# Designing a minibinder against a TLDc domain-containing protein

The target is a TLDc domain-containing protein from Halteria grandinella.

Target sequence: MKLSVDEYSNYIPNQGTKSTIVSYEQFSKIWMMLPEHVRIRNAELIYSAHTEGFNLQSLYNICSEYKYDYKFSLLLIQTKKNQIFGAFIDDVIRLHIRGYLGSQDCFVFTVQPNVRVFYETGQNMRYLLGEMTYFQIGGEGDGPAIWVNERLERGHSNKSATFGNEILTLGQRHIDDTFDIHNLEVFIL

Starting binder: MTQRERRALFLSGGNEELAQRLLELSEAYDRQFEEARERGEDFKNSPASRAVKRAMRDLFREIKRQ

All structures and binding outcomes here come from prediction rather than measurement.

## Helices 1 and 3

The variant with Arg7 to Asn, Phe10 to Tyr and Met56 to Arg is predicted to bind far less tightly than the starting binder, which remains the current lead. It yields no reliable complex. In the lead, Arg7 hydrogen-bonds to the target's Asn42 and Tyr11 backbone, Phe10 rests against Glu7 and Tyr11, and Met56 against Glu36 and His37. Which change is responsible is unclear.

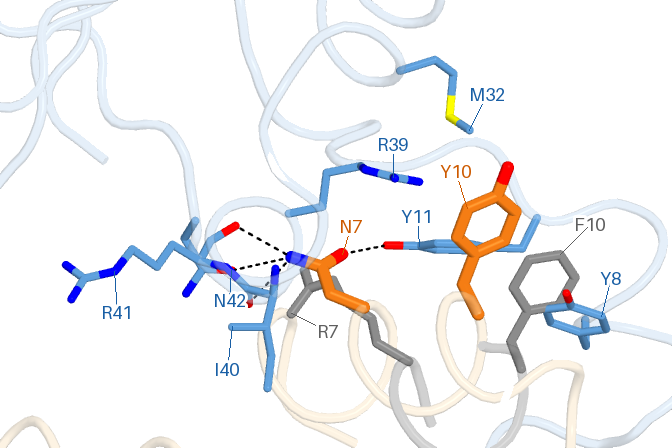
Arg7 to Asn and Phe10 to Tyr near target Tyr11, Ile40 and Asn42, with old side chains gray, new ones orange and target residues blue. Dashes in these pictures mark polar contacts in a single prediction; a bond that most other predictions lack is treated as absent in the text.

Carrying Phe10 to Leu and Phe60 to Lys, the binder is predicted to be weaker than the current lead. Leu10 still meets the target's Tyr11. Lys60 forms a salt bridge with target Glu36 but sits near the positive Arg39, which may cancel the benefit. Binder Arg7 and Leu11 also lose contacts with Tyr11.

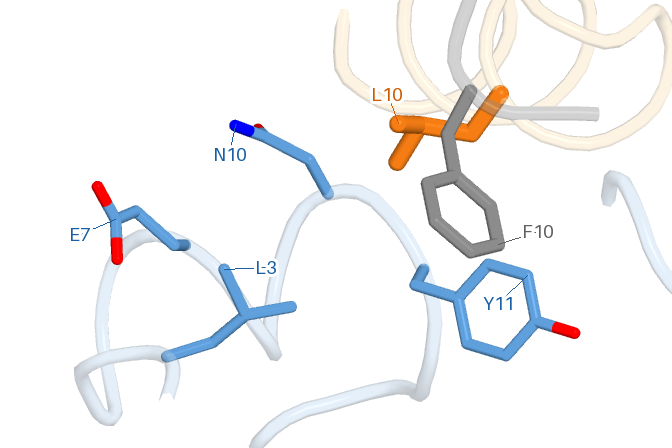
Phe10 to Leu beside target Glu7, Asn10 and Tyr11.

## Helix 2 and the following loop

Tyr29 to Ala with Asp30 to His is modelled as roughly affinity-neutral, and the lead stands. Position 29 loses the target's His37 but keeps Tyr70, while position 30 trades a salt bridge with Arg41 for packing against Tyr70. New contacts elsewhere, including binder Phe43 against Tyr70, may compensate.

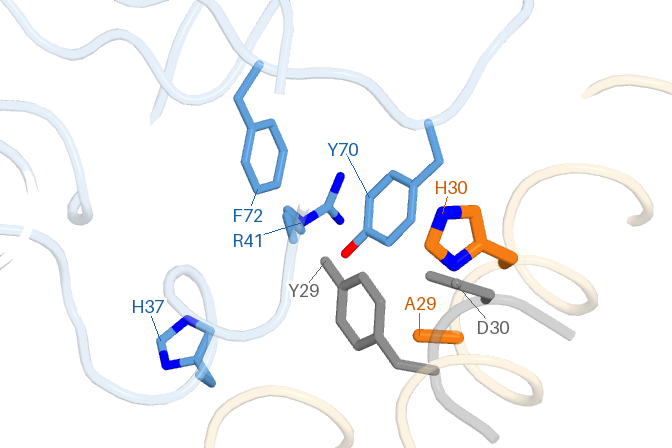
Tyr29 to Ala and Asp30 to His near target His37, Arg41 and Tyr70.

The design with Asp30 to Asn and Lys44 to Ile is expected to bind far less tightly than the lead. No dependable binding mode emerges. The changes remove the charges that pair with the target's Arg41 and Asp91, and isoleucine cannot supply lysine's hydrogen bond to the Asp90 backbone.

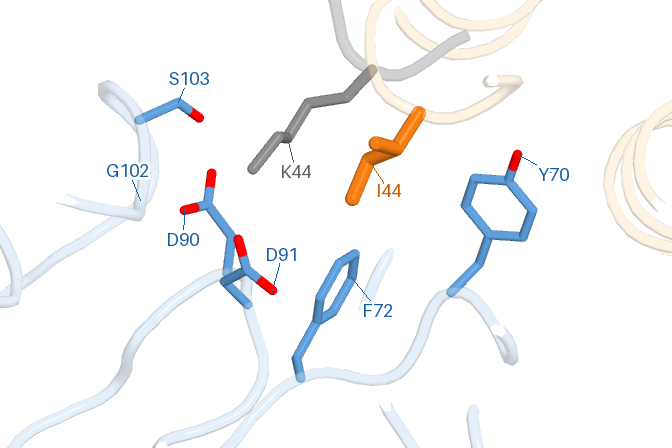
Lys44 to Ile near target Tyr70, Asp90 and Asp91.

With Arg4 to Val, Phe10 to Met and Lys44 to Glu, the binder is predicted to be much weaker, again without a credible complex. The original residues touch the target's Ile40, Tyr11 and Asp91, respectively. Placing glutamate beside Asp90 and Asp91 plausibly turns attraction into repulsion, although the other changes may contribute.

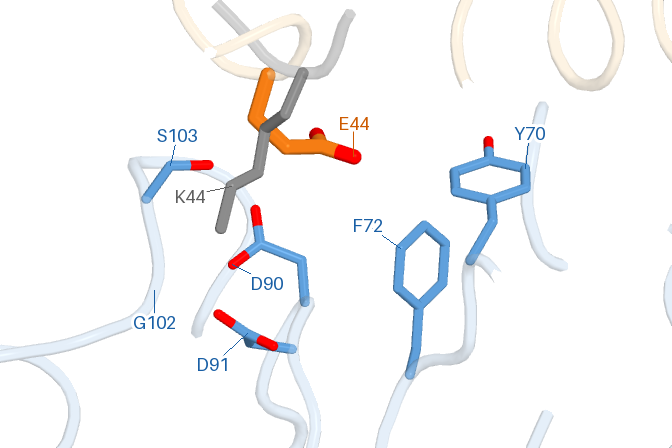
Lys44 to Glu beside target Asp90 and Asp91.

## Contacts around target Tyr11, Arg41 and Tyr70

Arg7 to Gln with Phe10 to Asn gives a large predicted gain in affinity and becomes the current lead. Gln7 keeps the packing against target Tyr11 and Ile40, and hydrogen-bonds to Tyr11 and the backbone of Arg39 and Arg41. A neutral amide, able to donate and accept hydrogen bonds, may suit this arginine-rich stretch better than another positive charge. The binder's Asn10 stays against Tyr11. Neither change is tested alone.

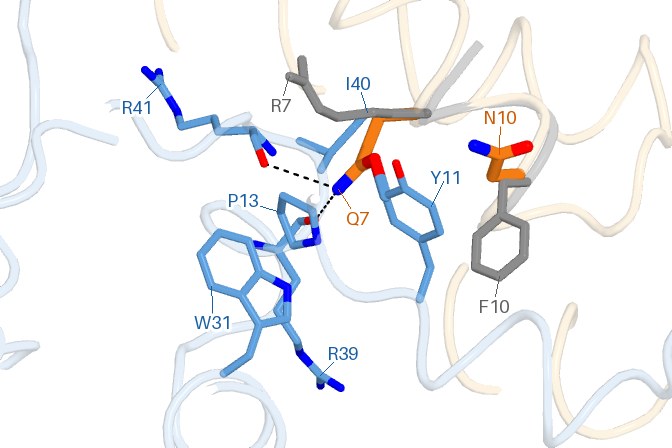
Arg7 to Gln and Phe10 to Asn near target Tyr11, Arg39 and Arg41, with the old binder laid onto the new pose.

The variant combining Leu22 to Ile, Asp30 to Met and Arg37 to Glu is computed to bind far less tightly than this lead. Ile22 makes firmer contact with the target's Ile40, but Met30 gives up the Arg41 salt bridge and Glu37 loses Arg37's packing against Tyr68. These losses appear to outweigh the added hydrophobic contact.

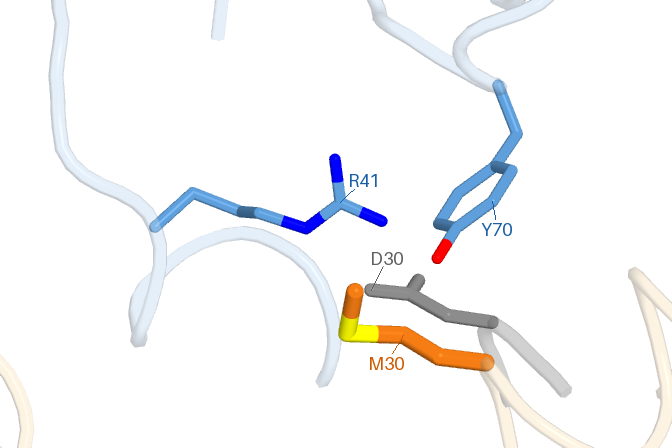
Asp30 to Met beside target Arg41 and Tyr70.

Carrying Asn10 to Phe and Lys64 to Glu, the design is predicted to be a weaker binder. The restored phenylalanine reaches the target's Tyr8 and Pro13 as well as Tyr11, while position 64 loses only a glancing contact with Val5 and Asp6. The contacts do not explain the decline, though a negative charge near Asp6 could be unfavorable.

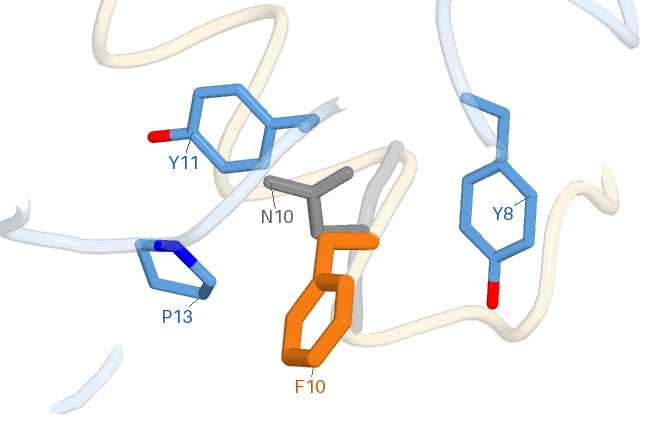
Asn10 to Phe near target Tyr8, Tyr11 and Pro13, with the old binder laid onto the new pose.

## The face of helix 3

Lys53 to Asn with Lys64 to Arg sharply reduces predicted affinity and leaves the binder without a trustworthy placement. In the lead, Lys53 lies against the target's His37 and forms a salt bridge with Asp105, a pairing the short, neutral asparagine cannot reproduce. The change at the peripheral position 64 keeps its charge but cannot be ruled out.

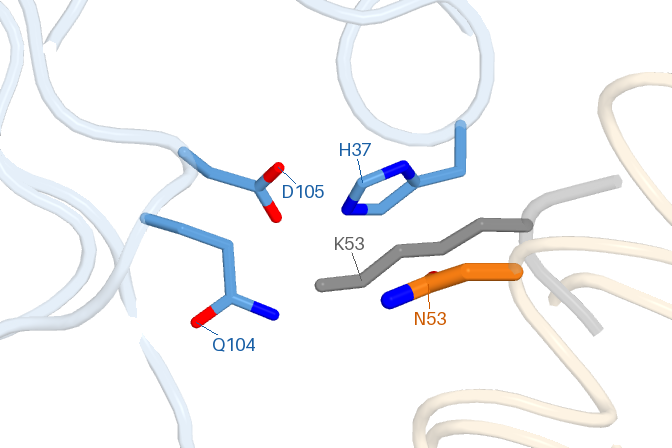
Lys53 to Asn near target His37 and Asp105.

The design with Asp30 to Leu and Phe60 to Asn is expected to bind far less tightly, and its complex is unreliable. Leucine cannot pair with the target's Arg41. Asparagine replaces a ring that lies against Glu36 and Arg39, whose long side chains may favor a broad nonpolar partner.

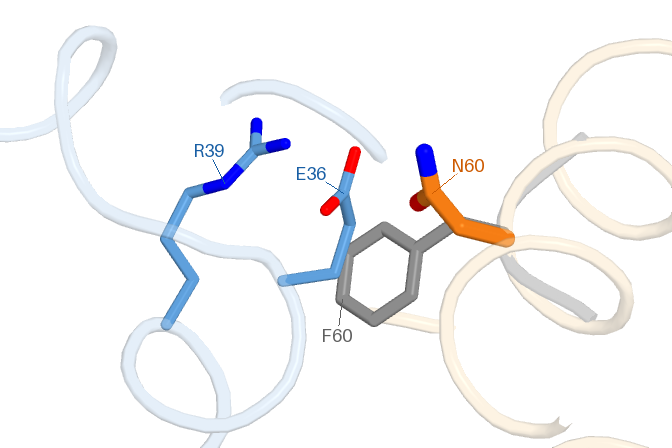
Phe60 to Asn near target Glu36 and Arg39, with the variant laid onto the earlier design's pose.

## Around target Ile40

With Arg4 to Trp and Leu11 to Tyr, the binder is modelled as much weaker than the lead. Trp4 keeps contact with the target's Arg41 without arginine's like charge. The binder's new Tyr11 hydrogen-bonds to target Trp31 and the backbone of Tyr11 and Arg39, though binder Ser26 leaves Ile40. These largely favorable-looking contacts do not account for the result.

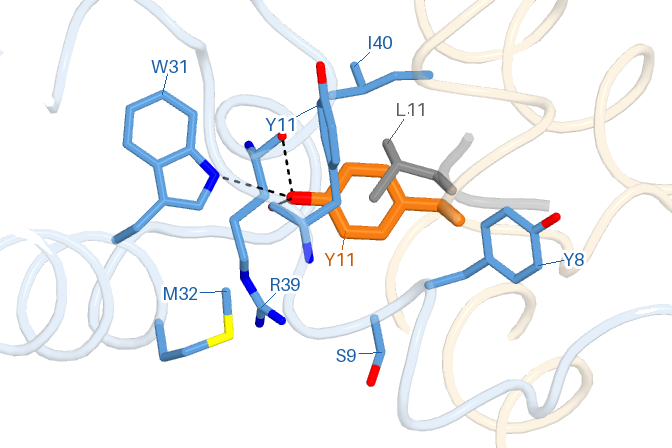
Leu11 to Tyr near target Tyr11, Trp31, Arg39 and Ile40.

Together, Gln7 to Leu, Phe33 to Met and Lys44 to Asn cause a large predicted loss of affinity. Leu7 still meets target Tyr11 and Ile40 but cannot make glutamine's hydrogen bonds. Met33 retains Tyr70, while Asn44 exchanges Asp90 and Asp91 for hydrogen bonds with Ser103 and Gln104. The lost polar interactions at positions 7 and 44 are plausible causes.

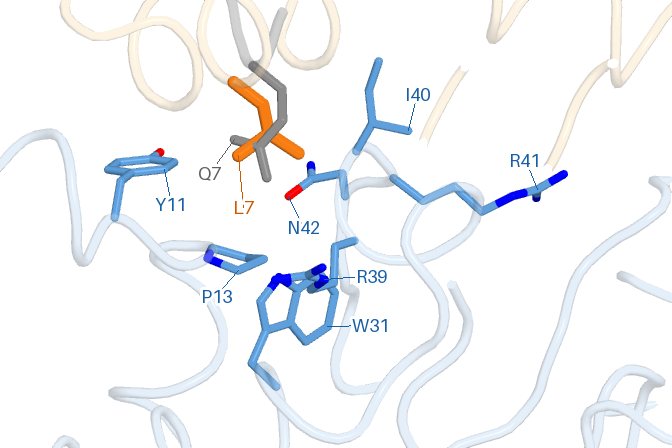
Gln7 to Leu near target Tyr11, Arg39, Ile40 and Arg41.

The variant with Leu22 to Tyr, Asn45 to Asp and Gln66 to Lys is predicted to bind far less tightly, with no convincing complex. The original residues only graze the target, near Ile40, Gln104 and Val5, respectively, so lost contacts explain little. The larger ring at position 22 might crowd the interface or the binder's own helices.

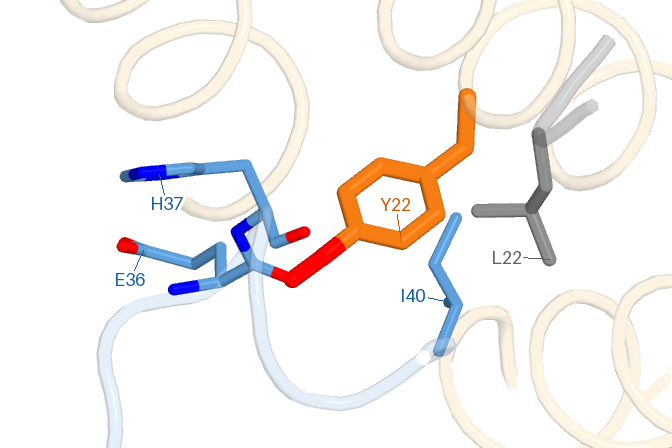
Leu22 to Tyr near target Glu36, His37 and Ile40.

## Charged residues on helices 2 and 3

Carrying Asp30 to Gln, Arg37 to Glu and Lys64 to Met, the binder is expected to be much weaker. Gln30 reduces the salt bridge with target Arg41 to a hydrogen bond, Glu37 again loses Tyr68, and Met64 merely brushes Lys2 and Leu3. Both designs containing Glu37 fare badly, but both also replace Asp30, so the effects cannot be separated.

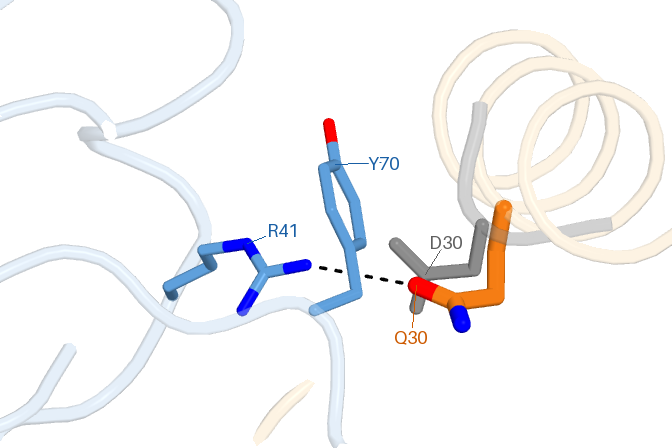
Asp30 to Gln beside target Arg41 and Tyr70.

Arg57 to Ser with Lys64 to Arg strongly lowers computed affinity. Ser57 replaces packing against the target's Glu36 with a hydrogen bond, and Arg64 adds a salt bridge to the same residue. Binder Met56, however, loses its contact with Glu36. Polar bonds here may be a poor substitute for close packing.

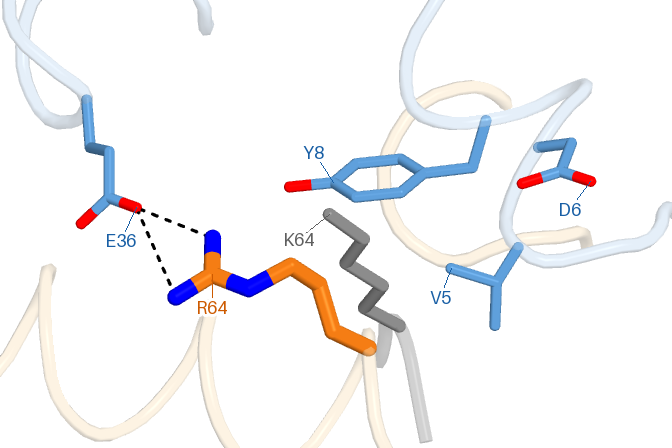
Lys64 to Arg near target Val5, Asp6 and Glu36.

## Contacts at target Tyr70 and His37

The design with Arg6 to Leu, Ala28 to Arg and Phe33 to Ala is predicted to bind more tightly and becomes the current lead. Leu6 lightly touches the target's Tyr11, position 28 has no consistent target contact before or after, and Ala33 still meets Tyr70 despite losing the ring. The contacts offer no clear reason for the gain, although alanine and leucine both suit helices.

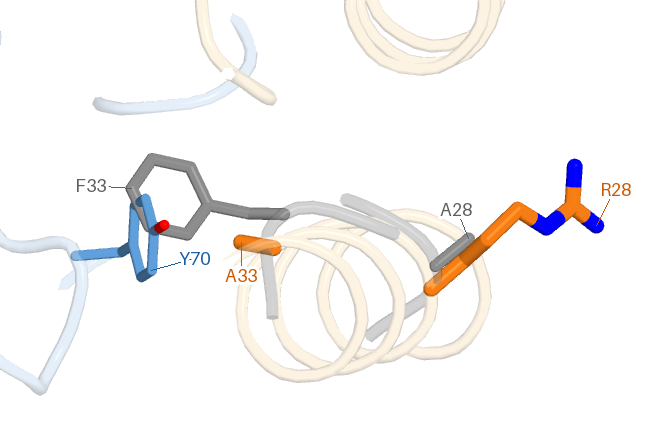
Phe33 to Ala and Ala28 to Arg, shown with target Tyr70.

Carrying Glu16 to Pro and Met56 to Phe, the binder is predicted to be stronger than that lead and replaces it. Phe56 retains methionine's contacts with target Glu36 and His37 and also reaches Ile40, while binder Leu11 gains Arg39. The ring may fill this space more completely. Position 16 makes no lasting target contact, but proline could steady the start of helix 2, so the credit cannot be assigned.

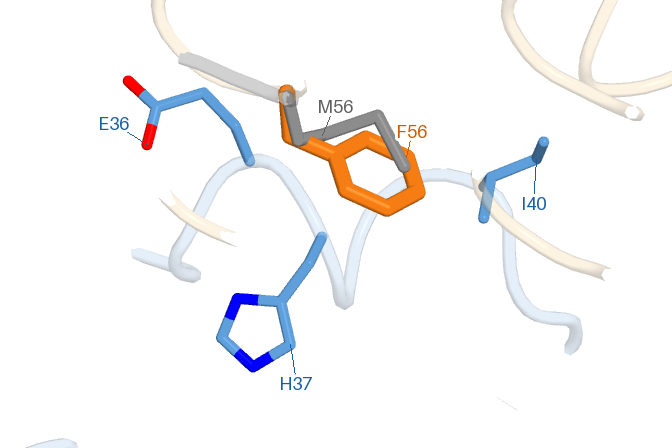
Met56 to Phe against target Glu36, His37 and Ile40.

## What the target favors

The best design overall carries Arg6 to Leu, Arg7 to Gln, Phe10 to Asn, Glu16 to Pro, Ala28 to Arg, Phe33 to Ala and Met56 to Phe. It is predicted to bind far better than the starting binder, with a confidently modelled interface.

Final binder: MTQRELQALNLSGGNPELAQRLLELSERYDRQAEEARERGEDFKNSPASRAVKRAFRDLFREIKRQ

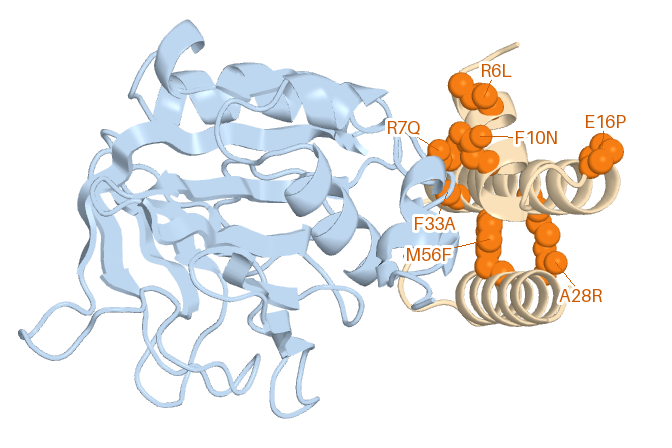
The final complex, with the target pale blue, the binder pale orange and side chains that differ from the start as orange spheres.

The predictions favor close packing around the target's Glu36, His37, Arg39 and Ile40, supplied mainly by binder Leu11 and the aromatic Phe56 and Phe60, with support from Tyr29, Ser26 and Arg57. On helix 1 they favor neutral amides, with Gln7 hydrogen-bonding to the target backbone and Asn10 against target Tyr11. A small side chain suffices at binder position 33, beside target Tyr70.

Around this center, the favored designs keep complementary charges: binder Lys44 with target Asp91, Lys53 with Asp105, and Asp30 with Arg41, although histidine at position 30 is tolerated alongside Ala29. Binder Arg37 stays against target Tyr68.

The predictions argue against removing the positive charge at binder positions 37, 44 or 53, putting leucine at 7, putting tyrosine at 11 or 22, or placing polar side chains at 56 or 60. Every design contains several changes, so these preferences are inferences from combinations, and added hydrogen bonds or salt bridges do not by themselves ensure better predicted binding.